Biochemist: The target is a zinc/iron-chelating domain-containing protein from Bacteroidota: MSDSWRKKIFLEIRKKPGKQAEKVAFEAEKAVFEHTDCLGCARCCKGYNAILEEEDVIRISAHLKLEPHQFAATYMMVDEDDEWCLNGSPCPFLQADNKCSIYPVRPASCADYPHMGSPGLVNREELTLINADICPAVDEILLQIEKKLQDL

The starting design is a 65-residue minibinder: PPRSMGGLSYYETKEELIEFDIRRLSLYLEAVERLIEAGASIEEVLAVAEKARAAIALIKRRKAQ

In silico complex, binder last:
């Protein structure tokens, strides 16, 4: 799909006061995910290595009853973009029924994916365009943002 | 500002990223030490040692930038 219409929406987002645009994006993401079937999809878990922060390592290893060094040895790697991430594709915590075996303690990056409802969306255009080819919700969220911005 | 999955961290400095890398390297070195103490196989120890080498390579790349 062409990116031109997606880029036009980002131009409209940049025209609005930042807190107003952020509220619209938060509400749009929330609304779309109320009706999105992630258990029927799991595309991000199947083809994407979640980024790990220090707090993720501490929290997840404790949940798994592992020392942090045991967690690192089994579950961590540096990817091709020099990011610390979960080791494995599909995700090692993705179960056969598309549920995440560590859902309550999942990485912060998974909890925030596709990163459209959190502050700073205007600075994540390139990432959002990449995610549009992965997560079906991204285009729906963009269209909701456009509609809500027109209603201001 | 939030950190994001699959994206560049625009909220972290170069020094913070390198500190993070060193903390990860330290975890791999501890894992190697514990595996040796536990009598783990040569293959198992080497696998973790290679992860430590990858972390060292990353630190060098970031320092050279």
């Amino acid at each position: 799909m062409s990116d031109s219409w997606r880029k036009k929406i980002f131009l409209e987002i940049r025209k609005k006061p930042g807190k107003q645009a952020e509220k619209v994006a938060f509400e749009a993401e929330k609304a779309v995910f109320e009706h999105t079937d992630c258990l029927g999809c799991a595309r991000c878990c199947k083809g994407y290595n979640a980024i790990l922060e220090e707090e993720d390592v501490i929290r997840i290893s404790a949940h798994l009853k592992l020392e942090p060094h045991q967690f690192a040895a089994t579950y961590m790697m540096v990817d091709e973009d020099d990011e610390w991430c979960l080791n494995g594709s599909p995700c090692p915590f993705l179960q056969a029924d598309n549920k995440c075996s560590i859902y309550p303690v999942r990485p912060a990056s998974c909890a925030d994916y596709p990163h459209m409802g959190s502050p700073g969306l205007v600075n994540r255009e390139e990432l959002t365009l990449i995610n549009a080819d992965i997560c079906p919700a991204v285009d729906e969220i963009l269209l909701q943002i456009e509609k809500k911005l027109q209603d201001l | 500002p939030p950190r994001s999955m699959g994206g560049l961290s625009y909220y972290e400095t170069k020094e913070e990223l390198i500190e993070f890398d060193i903390r990860r390297l330290s975890l791999y070195l501890e894992a190697v030490e514990r595996l040796i103490e536990a009598g783990a196989s040569i293959e198992e120890v080497l696998a973790v040692a290679e992860k430590a080498r990858a972390a060292i390579a990353l630190i060098k790349r970031r320092k050279a930038q």

Where do they meet?

Structural biologist: The binder's first helix lies against the target's Glu53, Glu54, Pro68, His69, Ala72, Met76 and Trp84. Its second helix runs past the target's Ala73, Met76, Val78, Trp84 and Asp82, and its N-terminal loop reaches the target's Tyr48 and His115. Every structure and outcome here is computed, and none rests on a binding measurement.

Biochemist: Each round is compared with the working design, the best so far. Say we engineer E50R into the binder. Gain, loss, or no real change?

Structural biologist: A large predicted loss. The binder's Glu50, in the second helix, has no steady target contact, yet with arginine the complex cannot be placed reliably. The contacts don't explain it.

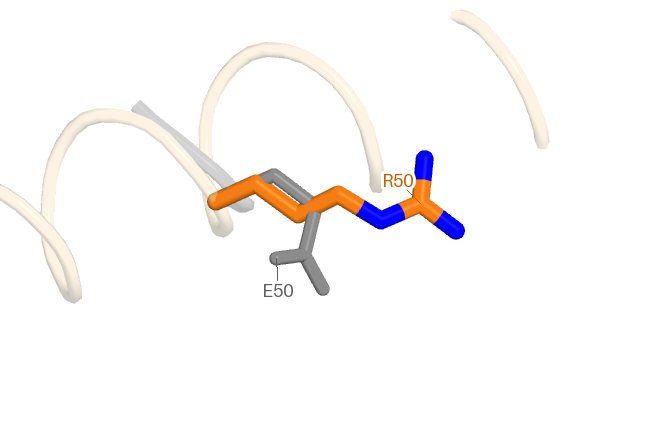
E50R overlaid on the earlier pose, with the old side chain gray and the new one orange; target residues, blue in these close-ups, are too distant to appear. Here and below, any dashes link polar atoms that lie close in one sampled model; the text follows the consensus of the predictions, so the two can differ.

Biochemist: Does R3N compromise binding?

Structural biologist: Yes, severely, in the prediction. The binder's Arg3, in the N-terminal loop, has no lasting partner either, so no broken contact accounts for the uncertain pose with asparagine.

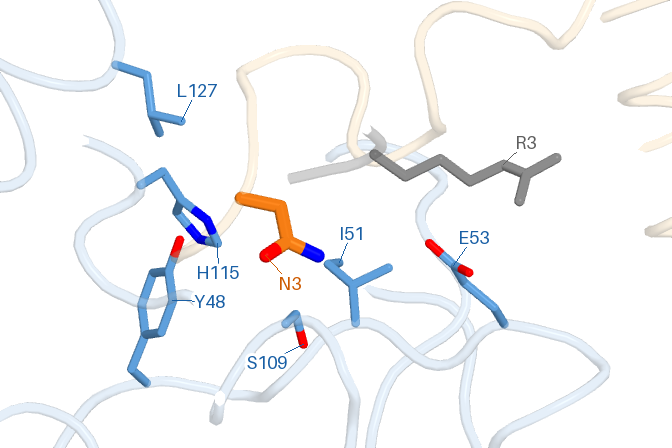
R3N overlaid on the earlier pose, near the target's Tyr48, Ile51, Glu53 and His115.

Biochemist: Quick check on L27M: gain, loss, or wash?

Structural biologist: A heavy computed loss. Leu27, in the binder's first helix, nestles against the target's Pro68, His69 and Ala72. Methionine gives no dependable pose. It is also hydrophobic, so this patch may prefer leucine's compact, branched shape.

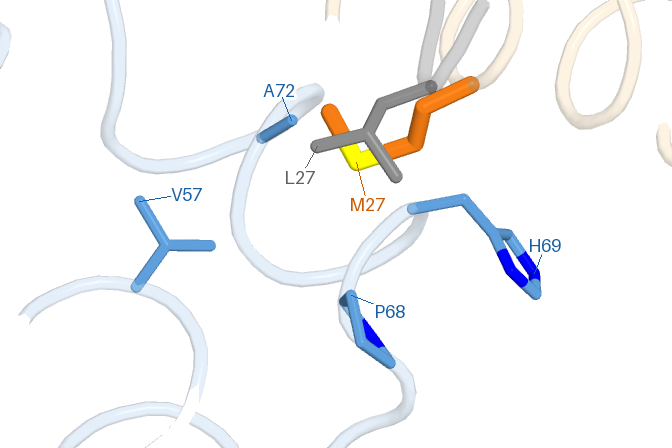
L27M overlaid on the earlier pose, with the target's Val57, Pro68, His69 and Ala72.

Biochemist: Is the R62A variant a stronger binder or a weaker one?

Structural biologist: Much weaker, by prediction. Arg62, at the end of the binder's second helix, hydrogen-bonds to the backbone of the target's Asp82. Alanine's side chain cannot donate that bond, which may be why no clear pose emerges.

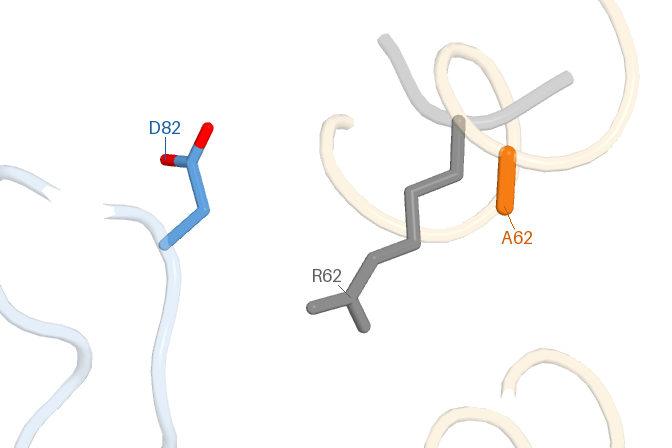
R62A beside the target's Asp82.

Biochemist: Suppose we introduce A31V. What happens to binding?

Structural biologist: It is predicted to fall sharply. Ala31, in the binder's first helix, sits against the target's His69, and valine leaves the docking unresolved. Its extra methyl groups probably crowd a close fit.

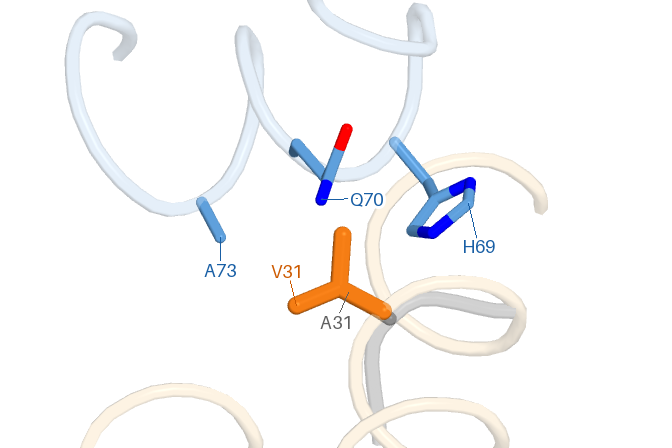
A31V overlaid on the earlier pose, with the target's His69, Gln70 and Ala73.

Biochemist: Does R61E set us back?

Structural biologist: Yes, a long way, as modelled. Arg61, in the binder's second helix, forms a salt bridge with the target's Asp82. Glutamate yields no trustworthy pose, presumably because it removes the positive partner and brings like charges together.

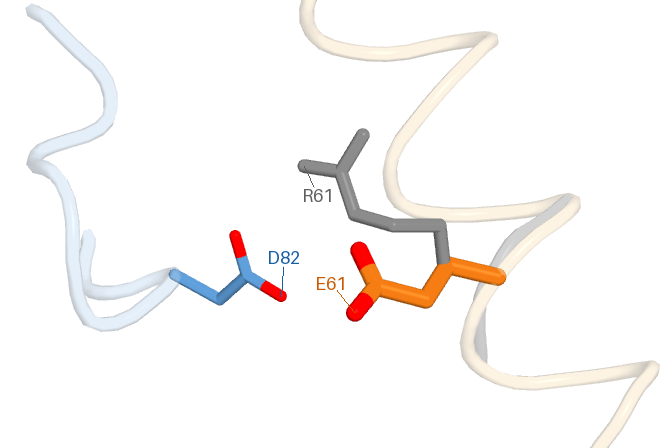
R61E overlaid on the earlier pose, beside the target's Asp82.

Biochemist: And Y28S: gain, loss, or wash?

Structural biologist: A large predicted loss. Tyr28, in the binder's first helix, rests against the target's Ala72 and Trp84 and hydrogen-bonds to the backbone of its Met76. With serine the pose is uncertain; it is probably too small and polar to cover that surface.

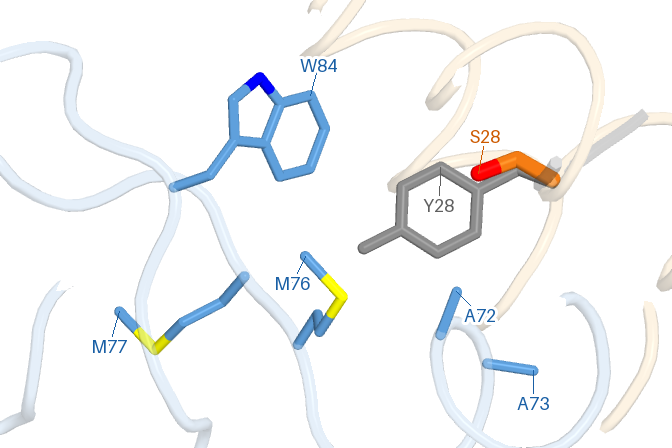
Y28S among the target's Ala72, Ala73, Met76 and Trp84.

Biochemist: Which better describes R23I, stronger or weaker?

Structural biologist: Far weaker, as computed. Arg23, in the binder's first helix, only grazes the target's Glu54, yet isoleucine gives no settled complex. Losing a positive charge near that acid may matter, but so faint a contact explains little.

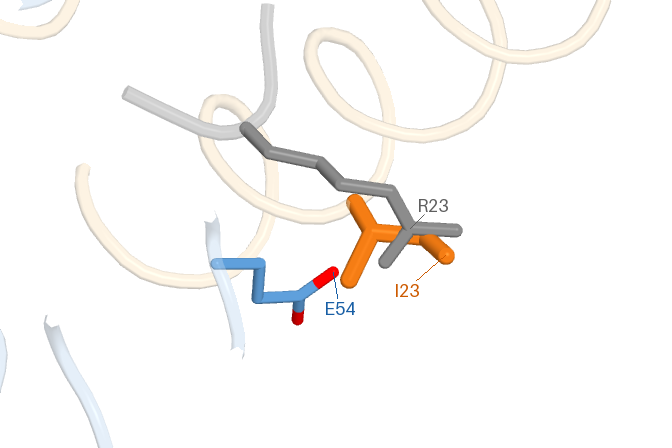
R23I near the target's Glu54.

Biochemist: Say we put in R61Y. Gain, loss, or no change?

Structural biologist: A steep predicted loss, with no reliable pose. Tyrosine cannot replace the salt bridge to the target's Asp82. Since neutral and negative replacements both fare badly, the missing positive charge is the likely common cause.

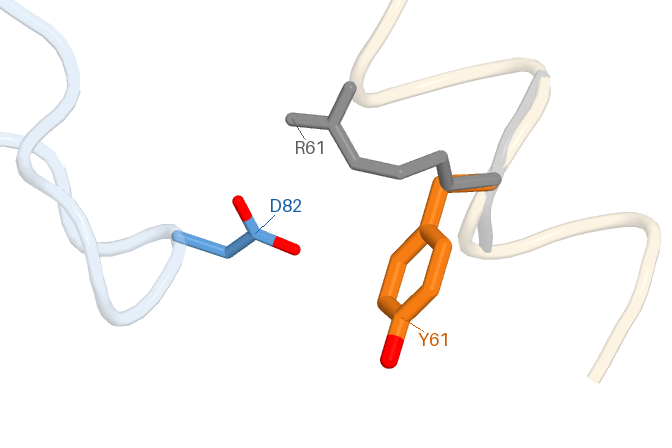
R61Y overlaid on the earlier pose, beside the target's Asp82.

Biochemist: Does Y28L compromise binding?

Structural biologist: No, it's a predicted improvement. Leucine keeps tyrosine's contacts with the target's Ala72 and Trp84 but gives up the hydrogen bond to Met76. The pose shifts, and the binder's Ser4 leaves the target's His115. I infer that a good hydrophobic fit matters more here than that bond. Y28L is the first mutation to enter the working design.

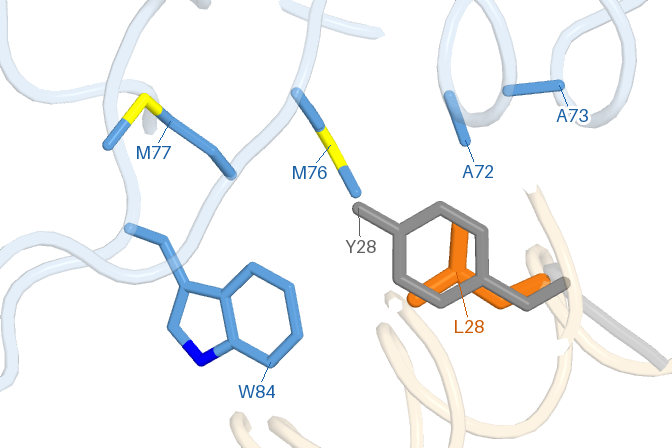
Y28L among the target's Ala72, Ala73, Met76 and Trp84.

Biochemist: On that background, is R62W a gain, a loss, or a wash?

Structural biologist: A major computed loss. Arginine's bond to the backbone of the target's Asp82 gives way to an undetermined pose. Neither small alanine nor bulky tryptophan serves, suggesting a need for a long, flexible hydrogen-bond donor.

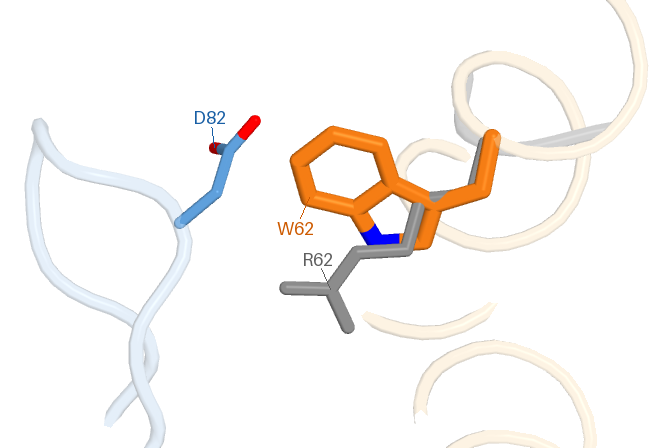
R62W overlaid on the earlier pose, beside the target's Asp82.

Biochemist: Does E30P make a stronger binder or a weaker one?

Structural biologist: A much weaker one, by prediction. The binder's Glu30 lies against the target's His69 and hydrogen-bonds to it; with proline no convincing complex appears. Proline removes the carboxylate and tends to kink a helix, and either could be responsible.

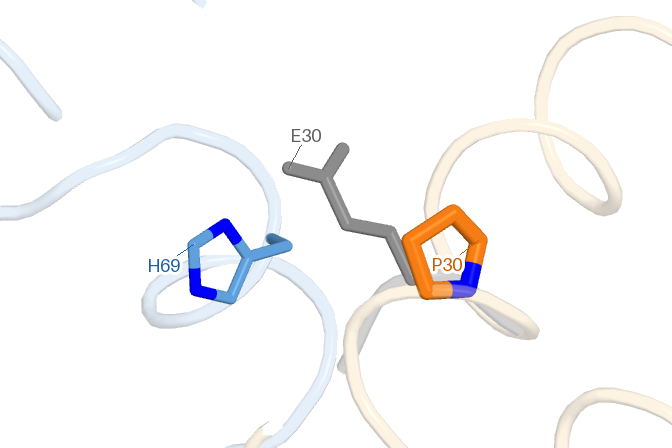
E30P overlaid on the earlier pose, beside the target's His69.

Biochemist: Suppose we make S9G. Does binding move?

Structural biologist: No real change is predicted. Ser9, in the binder's loop, hydrogen-bonds to the target's Glu53, whereas glycine holds no steady contact. That bond seems dispensable, but with nothing gained, serine stays.

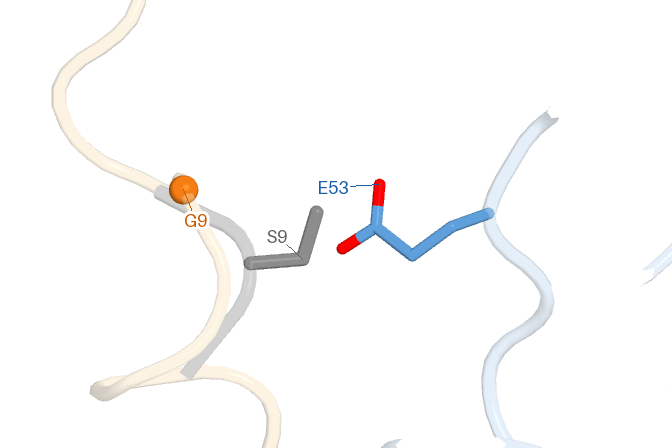
S9G near the target's Glu53.

Biochemist: Does L28W cost us anything?

Structural biologist: Yes, a great deal, as modelled. The binder's Leu28 fits against the target's Ala72 and Trp84, while tryptophan gives no credible pose. The space seems to have limits: serine is too small, tryptophan too large, tyrosine acceptable and leucine preferred.

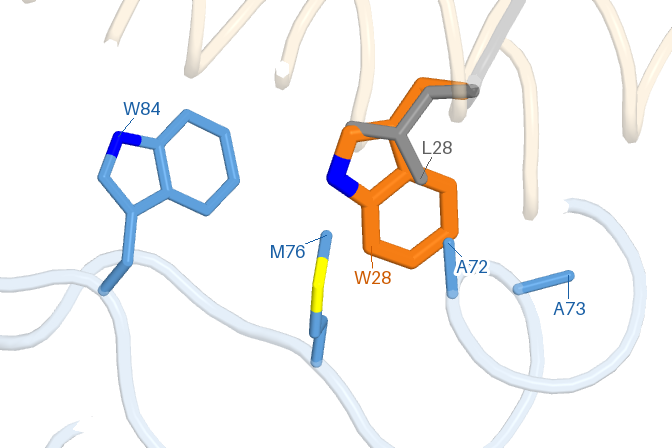
L28W overlaid on the earlier pose, with the target's Ala72, Ala73, Met76 and Trp84.

Biochemist: Quick check on R34E: gain, loss, or wash?

Structural biologist: A predicted gain. Arg34, in the binder's first helix, simply leans on the target's His69. Glutamate keeps that contact and adds hydrogen bonds to His69 and neighboring Gln70. Both can donate to a carboxylate, which plausibly explains the benefit. R34E joins Y28L in the working design.

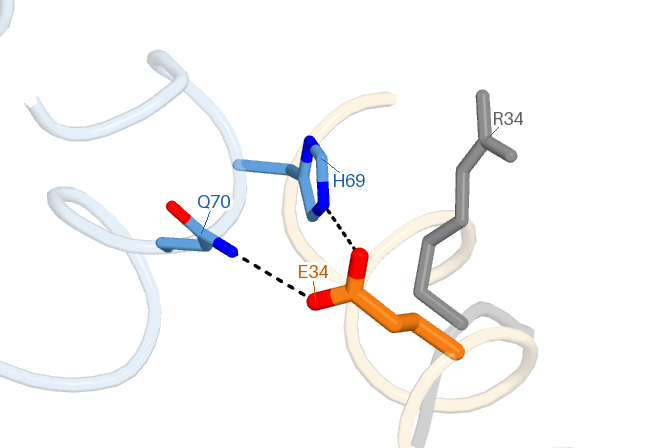
R34E with the target's His69 and Gln70.

Biochemist: Is the L8T variant stronger or weaker?

Structural biologist: Neither; it is expected to bind equivalently. The binder's Leu8 contacts the target's Asp112 and His115, while threonine just brushes its Glu83. Elsewhere in the loop, Arg3, Ser4 and Met5 pick up the target's Tyr48, Ile51 and Cys44, respectively, perhaps compensating. Leucine stays.

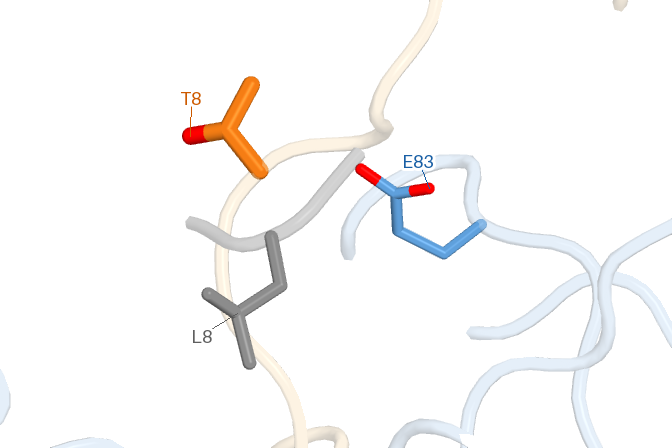
L8T near the target's Glu83, with the old binder overlaid on the new pose.

Biochemist: Say we engineer in F20A. Gain, loss, or no change?

Structural biologist: A computed gain. Phe20, in the binder's first helix, presses against the target's Glu53 and Glu54; alanine only skims Glu54. Meanwhile the binder's Arg24 gains contact with Glu54, and its Leu28 and Lys51 with the target's Met76. Removing a bulky ring from beside two acids may let the helices seat better. F20A is carried forward.

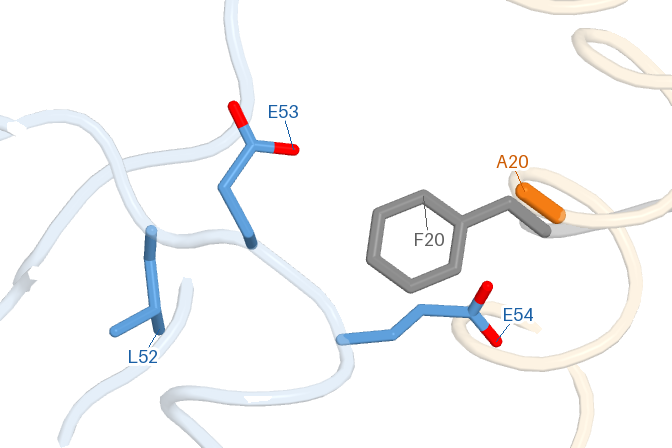
F20A with the target's Leu52, Glu53 and Glu54.

Biochemist: Does G6Q compromise binding?

Structural biologist: No, it matches the working design in the prediction. The binder's Gly6 lightly touches the target's His115 and Leu127, and glutamine is just as loosely placed by its Ile51 and Glu53. Trading marginal loop contacts apparently changes little, so glycine remains.

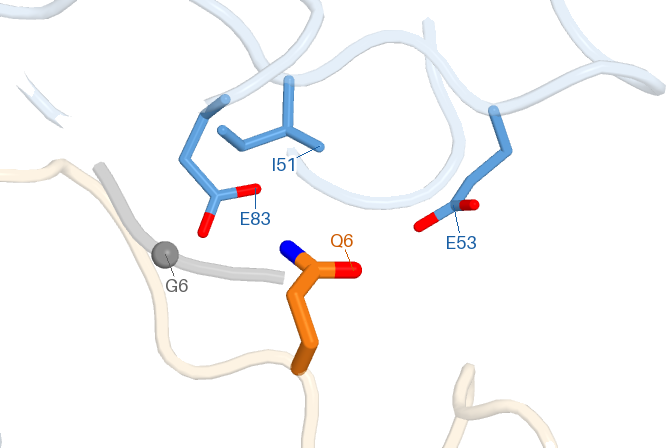
G6Q near the target's Ile51, Glu53 and Glu83, with the old binder overlaid on the new pose.

Biochemist: And L46R: gain, loss, or wash?

Structural biologist: A predicted wash. Neither leucine nor arginine at this position in the second helix holds on to the target. The binder's Arg3 gains a salt bridge to the target's Glu80 and a backbone hydrogen bond to its Asp81, without evident benefit. The mutation is not kept.

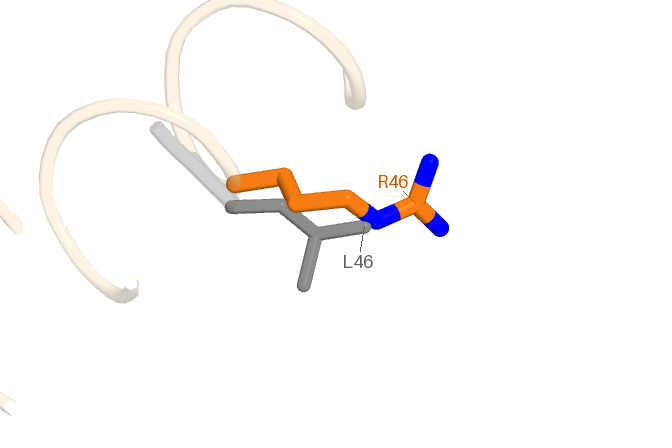
L46R, with no target residue close enough to be drawn.

Biochemist: Which design comes out best overall?

Structural biologist: The one carrying F20A/Y28L/R34E: PPRSMGGLSYYETKEELIEADIRRLSLLLEAVEELIEAGASIEEVLAVAEKARAAIALIKRRKAQ

It is predicted to bind far better than the starting design, and its modelled interface is a confident one.

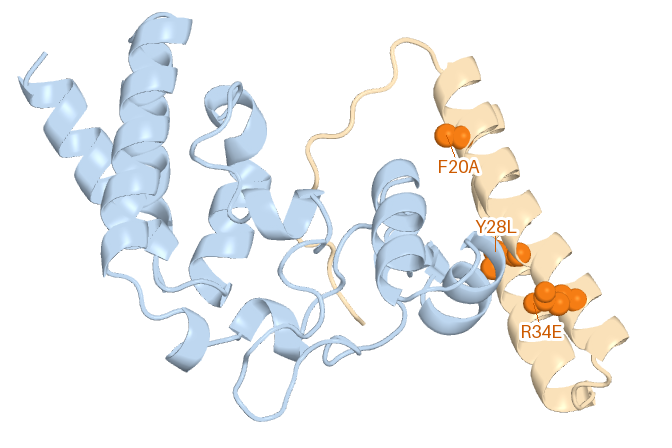
The final complex, with the target pale blue, the binder pale orange and the side chains changed by F20A/Y28L/R34E as orange spheres.

Biochemist: So what does this target want from a binder?

Structural biologist: The predictions favor closely fitted hydrophobic side chains in the center: leucine at binder position 27 against the target's Pro68, His69 and Ala72, leucine at 28 against its Ala72, Met76 and Trp84, and a small alanine at 31 against its His69. The binder's Asp21, Arg24, Ala55 and Leu58 also surround the target's Trp84, though no mutation tests them.

Around that center, they favor glutamates at binder positions 30 and 34 for the target's His69, with the second also reaching Gln70. They favor arginines at 61 and 62 for the target's Asp82, and at 23, which forms a salt bridge with its Glu54 in the final model. At 20, alanine is preferred to phenylalanine.

They argue against a tiny or oversized residue at 28, methionine at 27, added bulk at 31, proline at 30, and giving up those arginines. Binder positions 6, 8, 9 and 46 tolerate the changes tried, but R3N and E50R show that a residue with no steady target contact can still be costly to replace in the predictions.